# A nanobody against a GYD family protein

A phenylalanine at the end of a helix marks this site on a GYD family protein from an unclassified Candidatus Omnitrophota bacterium. A threonine sits beside it, and glutamates and a lysine lie nearby. The binder is a 112-residue nanobody. All structures and outcomes here come from computation, with no affinity ever measured.

Target sequence: MAHFVVLASFTDKGIAAIKDTAKRAKSFRELASTFGVKISTIYWTMGRYDVVLTLEASSDESVAALLMKAGSLGNLKSETLRAFSESEISSLVSKL

Starting nanobody: EVQLVESGGGLVQAGGSLRLSCVASGITLRDSVRAWYRQPPGNERDWVATIFIGLAFLADSVKGRFTVSRDNAKNTLYLQMNSLEPEDTATYYCWDVDHRIWGQGTLVTVSS

The two are predicted to dock like this:
Amino acid sequence: MAHFVVLASFTDKGIAAIKDTAKRAKSFRELASTFGVKISTIYWTMGRYDVVLTLEASSDESVAALLMKAGSLGNLKSETLRAFSESEISSLVSKL
Amino acid sequence: EVQLVESGGGLVQAGGSLRLSCVASGITLRDSVRAWYRQPPGNERDWVATIFIGLAFLADSVKGRFTVSRDNAKNTLYLQMNSLEPEDTATYYCWDVDHRIWGQGTLVTVSS
């Protein structure tokens, strides 16, 4: 399973309908499961970003499709980081 | 109104094949996220396959054995299941994410 960190900000549309943010998160969990993507955490954050998520998936394509579908709804803009667990980093470093 | 109706389930021996269909009425298939789930006896529903904008996504447990496809003219989603195993025994459901609707399901039983 590959790990991802998604850093998101509300669009003008997204902040205008901020009362829906928890409902939109439930819809996003349903959408993610339909692409075989596991959501590990969701936090609403202060500062540079408004929402931070962690995801697990077996393919980059599944995450890309999920984020494209979610983004087409117009409420969030996001950037995605491919992430590595402590055990994955230990394994990678052992090969240097 | 809006409905998803699955068909094609039945009893099949291990190693066999089945093709499931999910016909939609009242909604169009073309731009929606449409998926197959299955519920083994006494267990939770598990994701099986999804089609979105012509791209197919499959659970690891069925990759290489199952394929998902669509026929937009018939408004129908298909699940081709090959090399069936007893562990594939389940009720198979069609799910439309955008309209948040489930079909009634079609039972697949794989005997050894």

Residues are numbered sequentially along each chain, without an antibody numbering scheme. The site spans two helical stretches of the target, one carrying E30, L31, S33, T34 and F35, the other E61, S62, A65, M68 and K69. Substitutions are always in the binder, and each variant is built on the running best and compared with it.

## The CDR2 aromatics and the CDR3 charges

Q: In CDR2, F52 rests against target F35 and K69, and F57 against target F35, E61, S62 and A65. Is F52->E/F57->I predicted to make the binder stick better?

A: No, predicted binding is far worse. The complex cannot be modelled reliably, so the new contacts are unknown. Glutamate might seem a partner for K69, but the pair removes both rings from beside F35 and brings a charge to a nonpolar patch, which probably costs more.

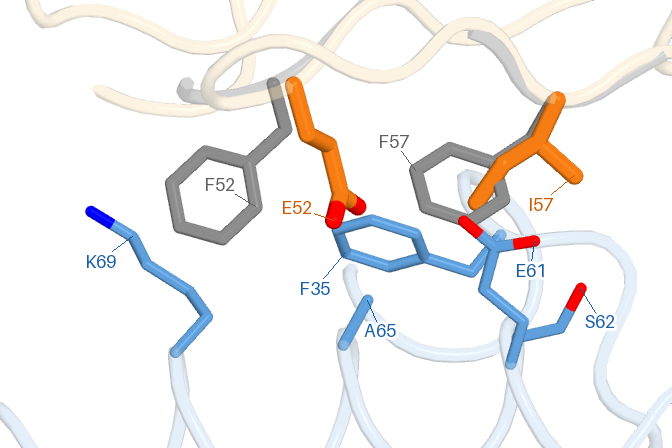
F52->E and F57->I, overlaid on the earlier pose near target F35, E61, S62, A65 and K69, with old side chains gray, new ones orange and target residues blue. The close-ups each come from a single predicted structure, whose polar contacts are dashed; the text goes by what most predictions agree on, which may be fewer bonds.

Q: Binder F52 covers target F35 and K69, while R100 in CDR3 forms a salt bridge with target E30. Would F52->L/R100->Y outcompete the running best?

A: No, it is predicted to lose by a wide margin. No dependable pose emerges. Leucine offers less surface than phenylalanine and tyrosine cannot form a salt bridge, so either could be responsible.

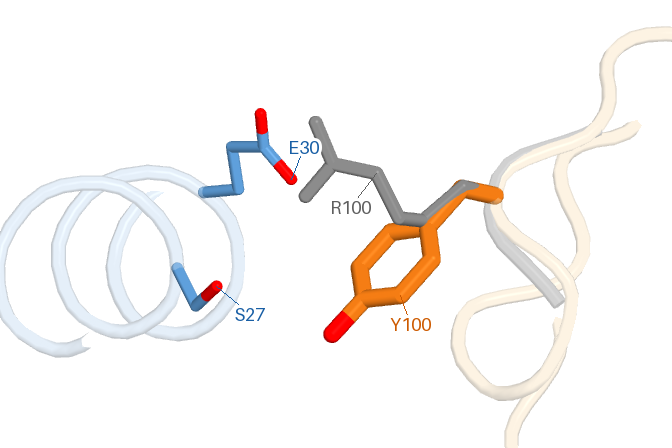
R100->Y, overlaid on the earlier pose, with target S27 and E30.

Q: I53 and L58 in CDR2 make no lasting contact with the target. Is I53->Y/L58->Y an improvement?

A: Yes, a predicted improvement, and it becomes the running best. Neither tyrosine holds a contact either. Elsewhere, binder W95 now leans on target T34 and V97 on target E30, while framework Y37 loses a hydrogen bond to T34. The effect appears indirect, and the contacts do not show how it arises.

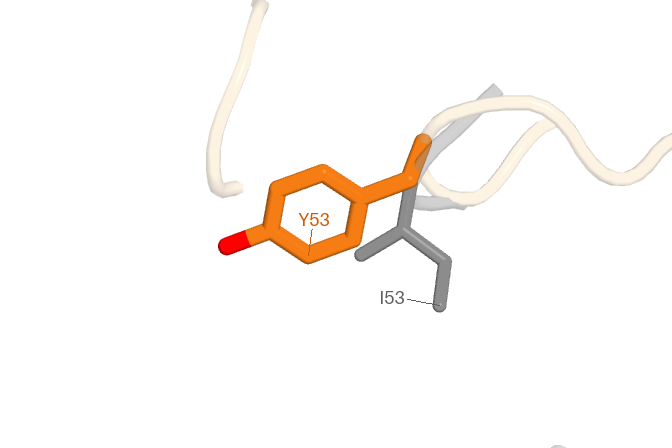
I53->Y, with no target residue close enough to draw.

Q: L55 in CDR2 only grazes target E61 and A65, and D98 in CDR3 forms a salt bridge with target K69. Is complex formation favored or disfavored by L55->F/D98->K?

A: Strongly disfavored in the prediction, which settles on no clear arrangement. A lysine facing K69 would turn attraction into repulsion, a likely cause, though the added ring may contribute.

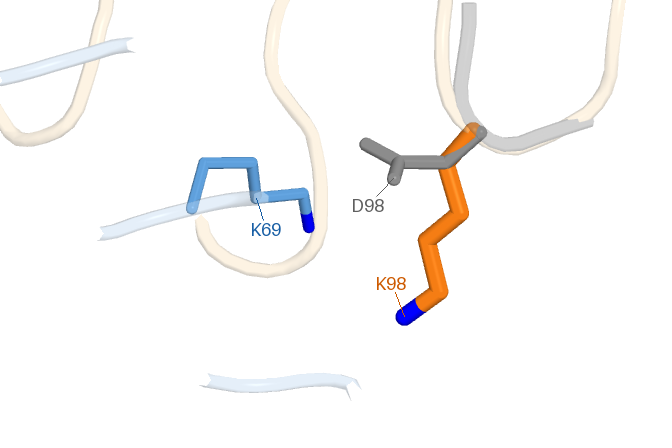
D98->K, overlaid on the earlier pose, with target K69.

Q: V33 in CDR1 and F52 both lie against target F35 and K69. Does V33->I/F52->R cost anything?

A: Yes, a great deal of predicted binding is lost, and the binder's placement becomes uncertain. Arginine would put positive charge beside K69 while removing a ring from F35. The larger isoleucine might also crowd the spot.

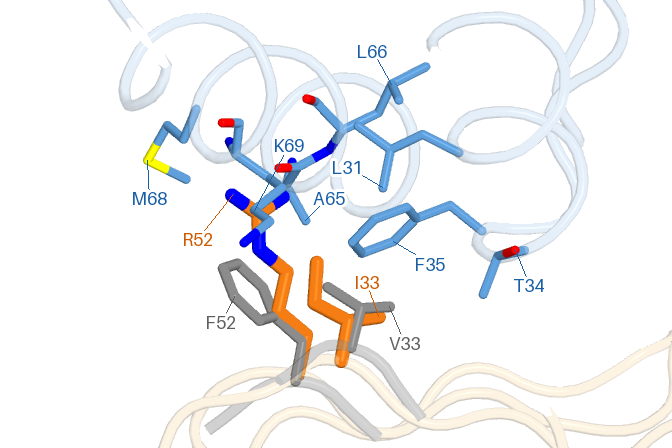
V33->I and F52->R, overlaid on the earlier pose, with target residues including T34, F35, M68 and K69.

Q: Binder D98 pairs with target K69, and binder R100 with target E30. Estimate whether D98->R/R100->N improves, impairs or maintains binding.

A: It is predicted to impair binding severely, with no trustworthy complex to inspect. Neither replacement can keep its salt bridge, and arginine would repel K69. This suggests that the CDR3 charges help by complementing the target's.

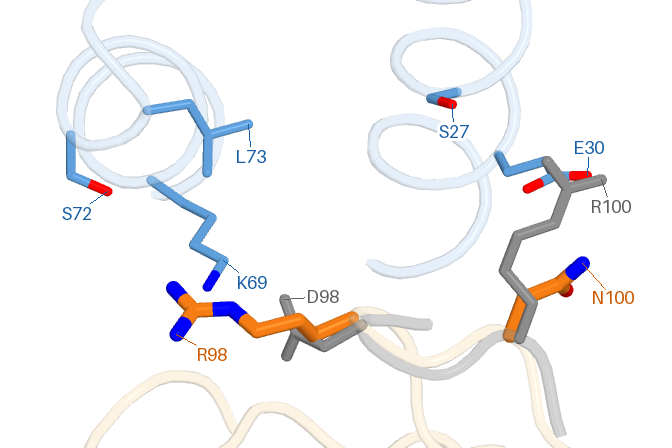
D98->R and R100->N, overlaid on the earlier pose, with target residues including E30 and K69.

## Side chains along the two helices

Q: Binder F57 spans target F35, E61, S62 and A65, and V97 in CDR3 now meets target E30, L31 and T34. Should F57->Y/V97->T make the binder hold on better?

A: No, predicted binding is much worse, and the pose is unresolved. Each substitution brings a hydroxyl into a packed contact. Burying one without a hydrogen-bond partner is costly, which could apply at either position.

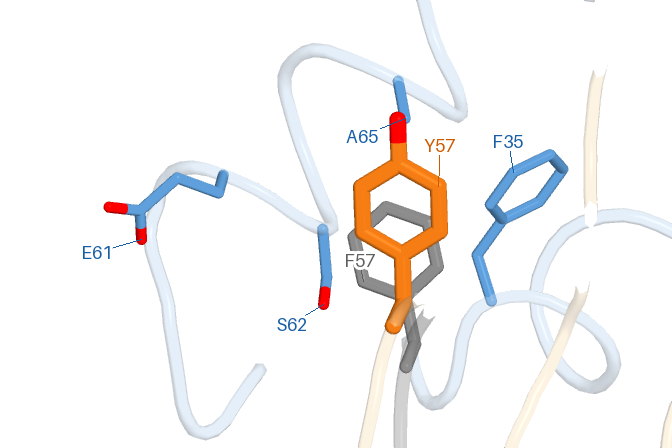
F57->Y with target F35, E61, S62 and A65.

Q: Binder L55 brushes target E61 and A65, and D98 pairs with target K69. Would L55->K/D98->L beat the running best?

A: No, it is expected to lose badly, and no convincing complex forms in the model. Lysine could in principle reach E61, but leucine gives up the salt bridge. With lysine, arginine and leucine at 98 all in poor variants, losing the acid may be enough, although each had a companion substitution.

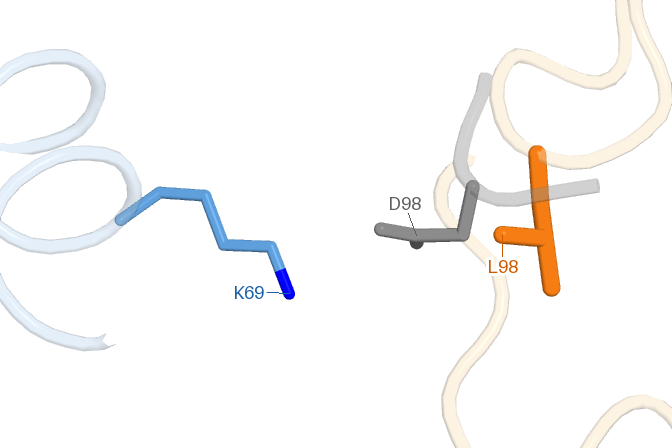
D98->L with target K69.

Q: Binder F57 contacts target F35, E61, S62 and A65, and R100 pairs with target E30. Is F57->Y/R100->S a step forward?

A: No, it is a large predicted step backward, without a reliable pose. Serine is too short and lacks the charge to replace arginine. The tyrosine is a suspect as well.

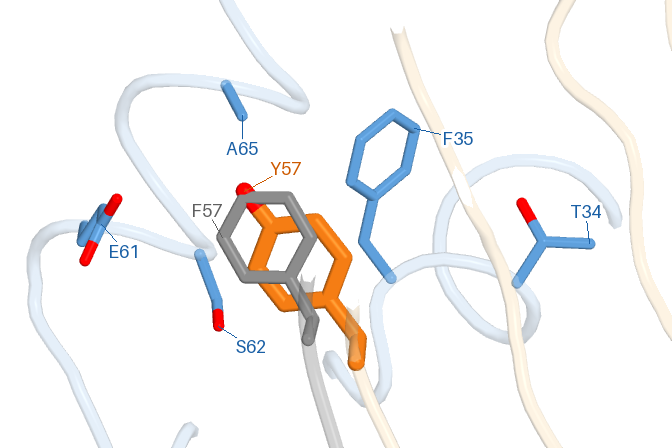
F57->Y with target T34, F35, E61, S62 and A65.

Q: T50 in CDR2 touches target T34 and hydrogen-bonds to its backbone, while V97 contacts target E30, L31 and T34. Does T50->S/V97->P favor or disfavor the complex?

A: Neither; predicted binding is about the same, and the running best stays. Serine keeps both interactions, so the hydroxyl seems to matter more than threonine's methyl. Proline retains only L31. Binder F52 gains target A65, while V33 loses target K69. A compact nonpolar residue that still reaches L31 may suffice at 97.

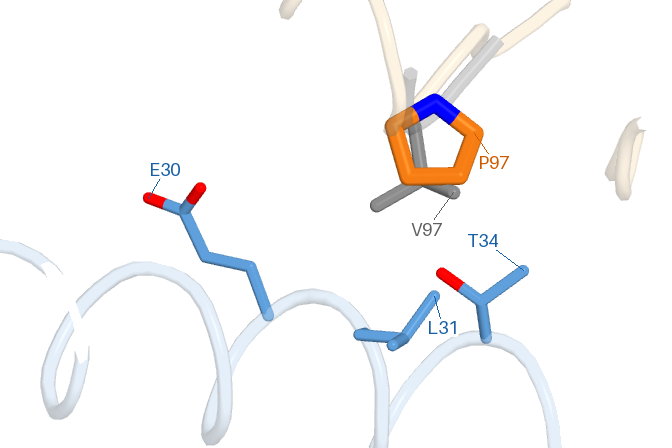
V97->P with target E30, L31 and T34.

Q: Binder V33 touches target F35 and K69, and W95 in CDR3 both leans on and hydrogen-bonds to target T34. Is there a cost to V33->T/W95->D?

A: Yes, a large predicted one. T33 keeps F35 but loses K69, and D95 holds no contact. Binder V97 also slips off target E30 and L31, though F52 gains A65. Removing the bulky indole plausibly leaves CDR3 less well seated, but the share due to T33 is unknown.

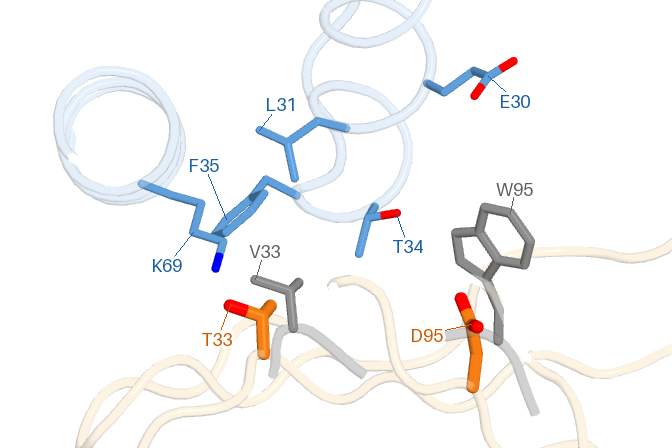
V33->T and W95->D with target E30, L31, T34, F35 and K69.

Q: D31 in CDR1 just skims target K69, and F57 lies against target F35, E61, S62 and A65. What is the expected effect of D31->E/F57->Y?

A: It likely impairs binding greatly, and the model cannot place the binder with confidence. D31->E is a mild change at the periphery, and tyrosine at 57 has now fared badly with three different partners. That points to its hydroxyl fitting poorly, although it is never tested alone.

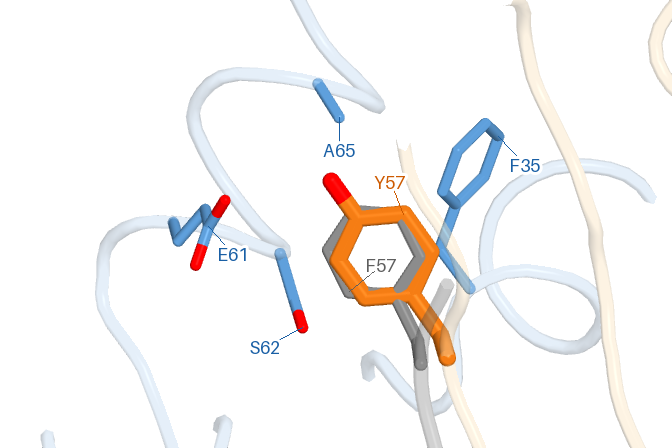
F57->Y beside target F35, E61, S62 and A65.

## Around target T34 and F35

Q: Binder F52 touches target F35 and K69, and F57 touches target F35, E61, S62 and A65. Is F52->W/F57->L predicted to give a tighter grip?

A: Yes, predicted binding improves, and this becomes the running best, with Y53 and Y58 retained. W52 keeps F35 and K69 and extends to A65 and M68. L57 gives up A65 but keeps the rest. Binder Y37 gains hydrogen bonds to the backbone of target S33 and T34, and L55 settles against target E61. The broad indole probably covers more nonpolar surface while leucine makes room, but their effects cannot be separated.

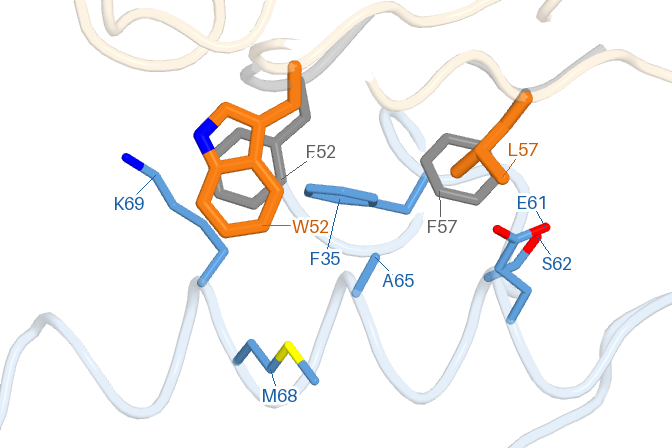
F52->W and F57->L with target F35, E61, S62, A65, M68 and K69.

Q: R30 in CDR1 has no persistent target contact, while V97 meets target E30, L31 and T34. Would R30->K/V97->A outcompete the running best?

A: No, it would plausibly lose, as predicted binding is worse. K30 also stays clear of the target, and A97 reaches only T34. Since the proline variant kept L31 and held level, losing L31 is a reasonable explanation.

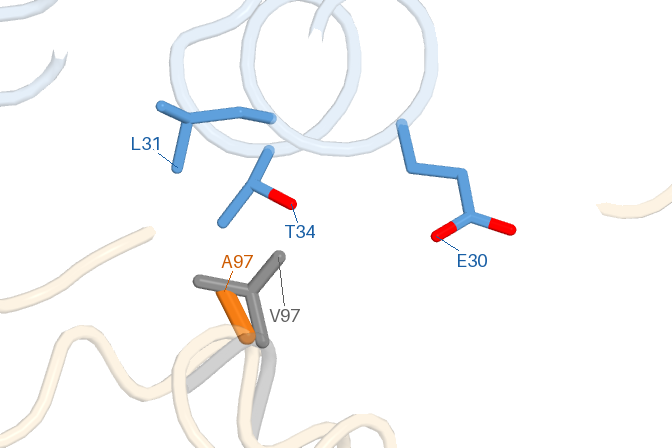
V97->A with target E30, L31 and T34.

Q: Binder V33 sits against target F35 and K69, and V97 against target E30, L31 and T34. Does V33->R/V97->A improve on the running best?

A: No, it is a major predicted setback and yields no credible pose. The previous variant also carried A97 and suffered less, which implicates R33. A long, positive side chain probably fits badly beside F35 and K69.

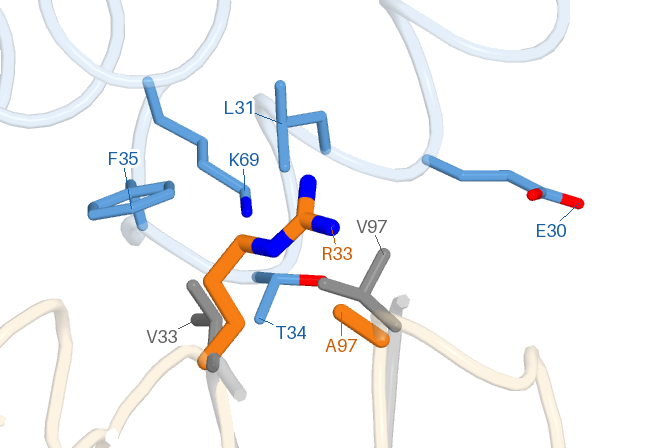
V33->R and V97->A, overlaid on the earlier pose, with target E30, L31, T34, F35 and K69.

Q: Binder L57 contacts target F35, E61 and S62, and W95 rests on target T34 and hydrogen-bonds to it. Is complex formation helped or hindered by L57->F/W95->L?

A: Hindered, according to the prediction. F57 regains A65, but L95 hardly reaches T34 and cannot hydrogen-bond through its side chain. Binder Y37 trades its bonds to the target's S33 and T34 backbone for simple contact with T34, and L55 leaves target E61. As with aspartate at 95, the missing indole is a likely factor, though restoring F57 may also shift the fit.

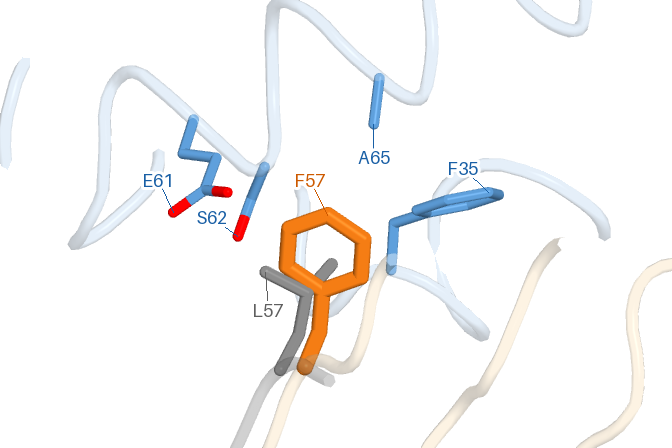
L57->F with target F35, E61, S62 and A65.

Q: Binder V33 contacts target F35 and K69, and V97 contacts target E30, L31 and T34. Does V33->F/V97->L carry a penalty?

A: Yes, predicted binding falls sharply, and the complex is too uncertain to read. Both residues stay nonpolar but grow, so crowding at one or both positions is a plausible cause.

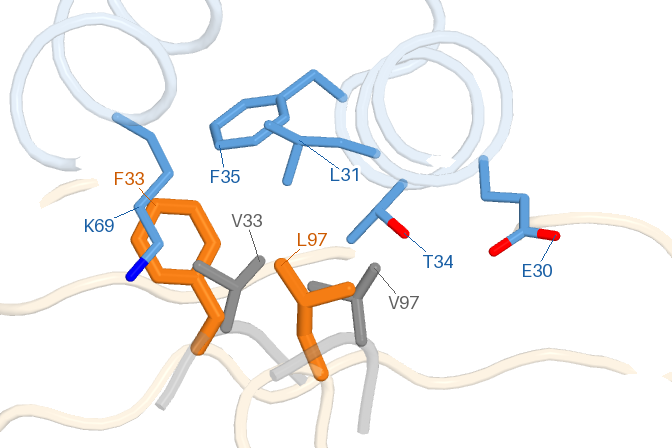
V33->F and V97->L with target E30, L31, T34, F35 and K69.

Q: Binder V33 lies against target F35 and K69, and L55 against target E61. Estimate whether V33->H/L55->F improves, impairs or maintains binding.

A: It likely impairs binding, so the running best stands. H33 touches F35 and hydrogen-bonds to T34 and K69, F55 adds A65 and M68, and binder D60 and K63 bond to target S58. However, binder Y37 loses its hydrogen bonds to target S33 and T34. The larger side chains may tilt the binder, and the new contacts apparently do not compensate.

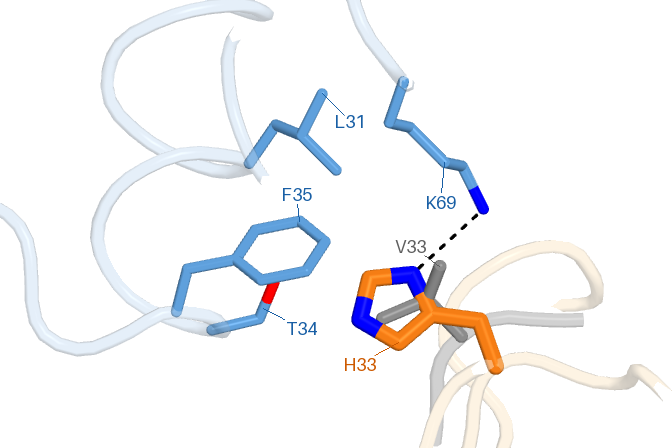
V33->H with target L31, T34, F35 and K69.

## The whole interface

The best design overall carries F52->W/I53->Y/F57->L/L58->Y. Its predicted binding is far better than that of the starting nanobody, though the modelled interface is only moderately confident.

Final nanobody: EVQLVESGGGLVQAGGSLRLSCVASGITLRDSVRAWYRQPPGNERDWVATIWYGLALYADSVKGRFTVSRDNAKNTLYLQMNSLEPEDTATYYCWDVDHRIWGQGTLVTVSS

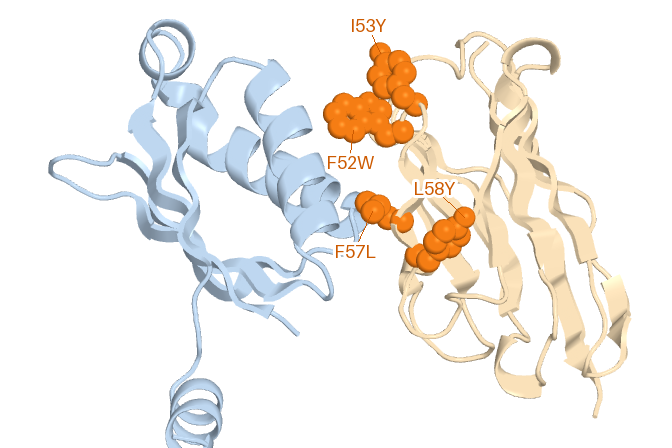
The final complex, with the target pale blue, the binder pale orange and side chains that differ from the start as orange spheres.

The predictions favor a nonpolar cradle for target F35: a small valine at binder position 33, a broad aromatic at 52 that also reaches target A65, M68 and K69, and a hydroxyl-free hydrophobe at 57, with W52 and L57 the best pairing tried. Around target S33 and T34, they favor side chains that can hydrogen-bond, namely framework Y37 and W47, threonine or serine at 50, and W95. Position 97 suits a compact nonpolar residue that reaches target L31. In CDR3, an acid at 98 complements target K69 and an arginine at 100 complements target E30. Tyrosines at 53 and 58 help as a pair, without steady contacts of their own.

Because every variant changes two residues, the warnings are inferences. The predictions argue against charge at 52, larger or polar residues at 33, tyrosine at 57, replacing W95, shrinking 97 to alanine, giving up either salt bridge, and adding contacts at the expense of Y37's hydrogen bonds to the target backbone.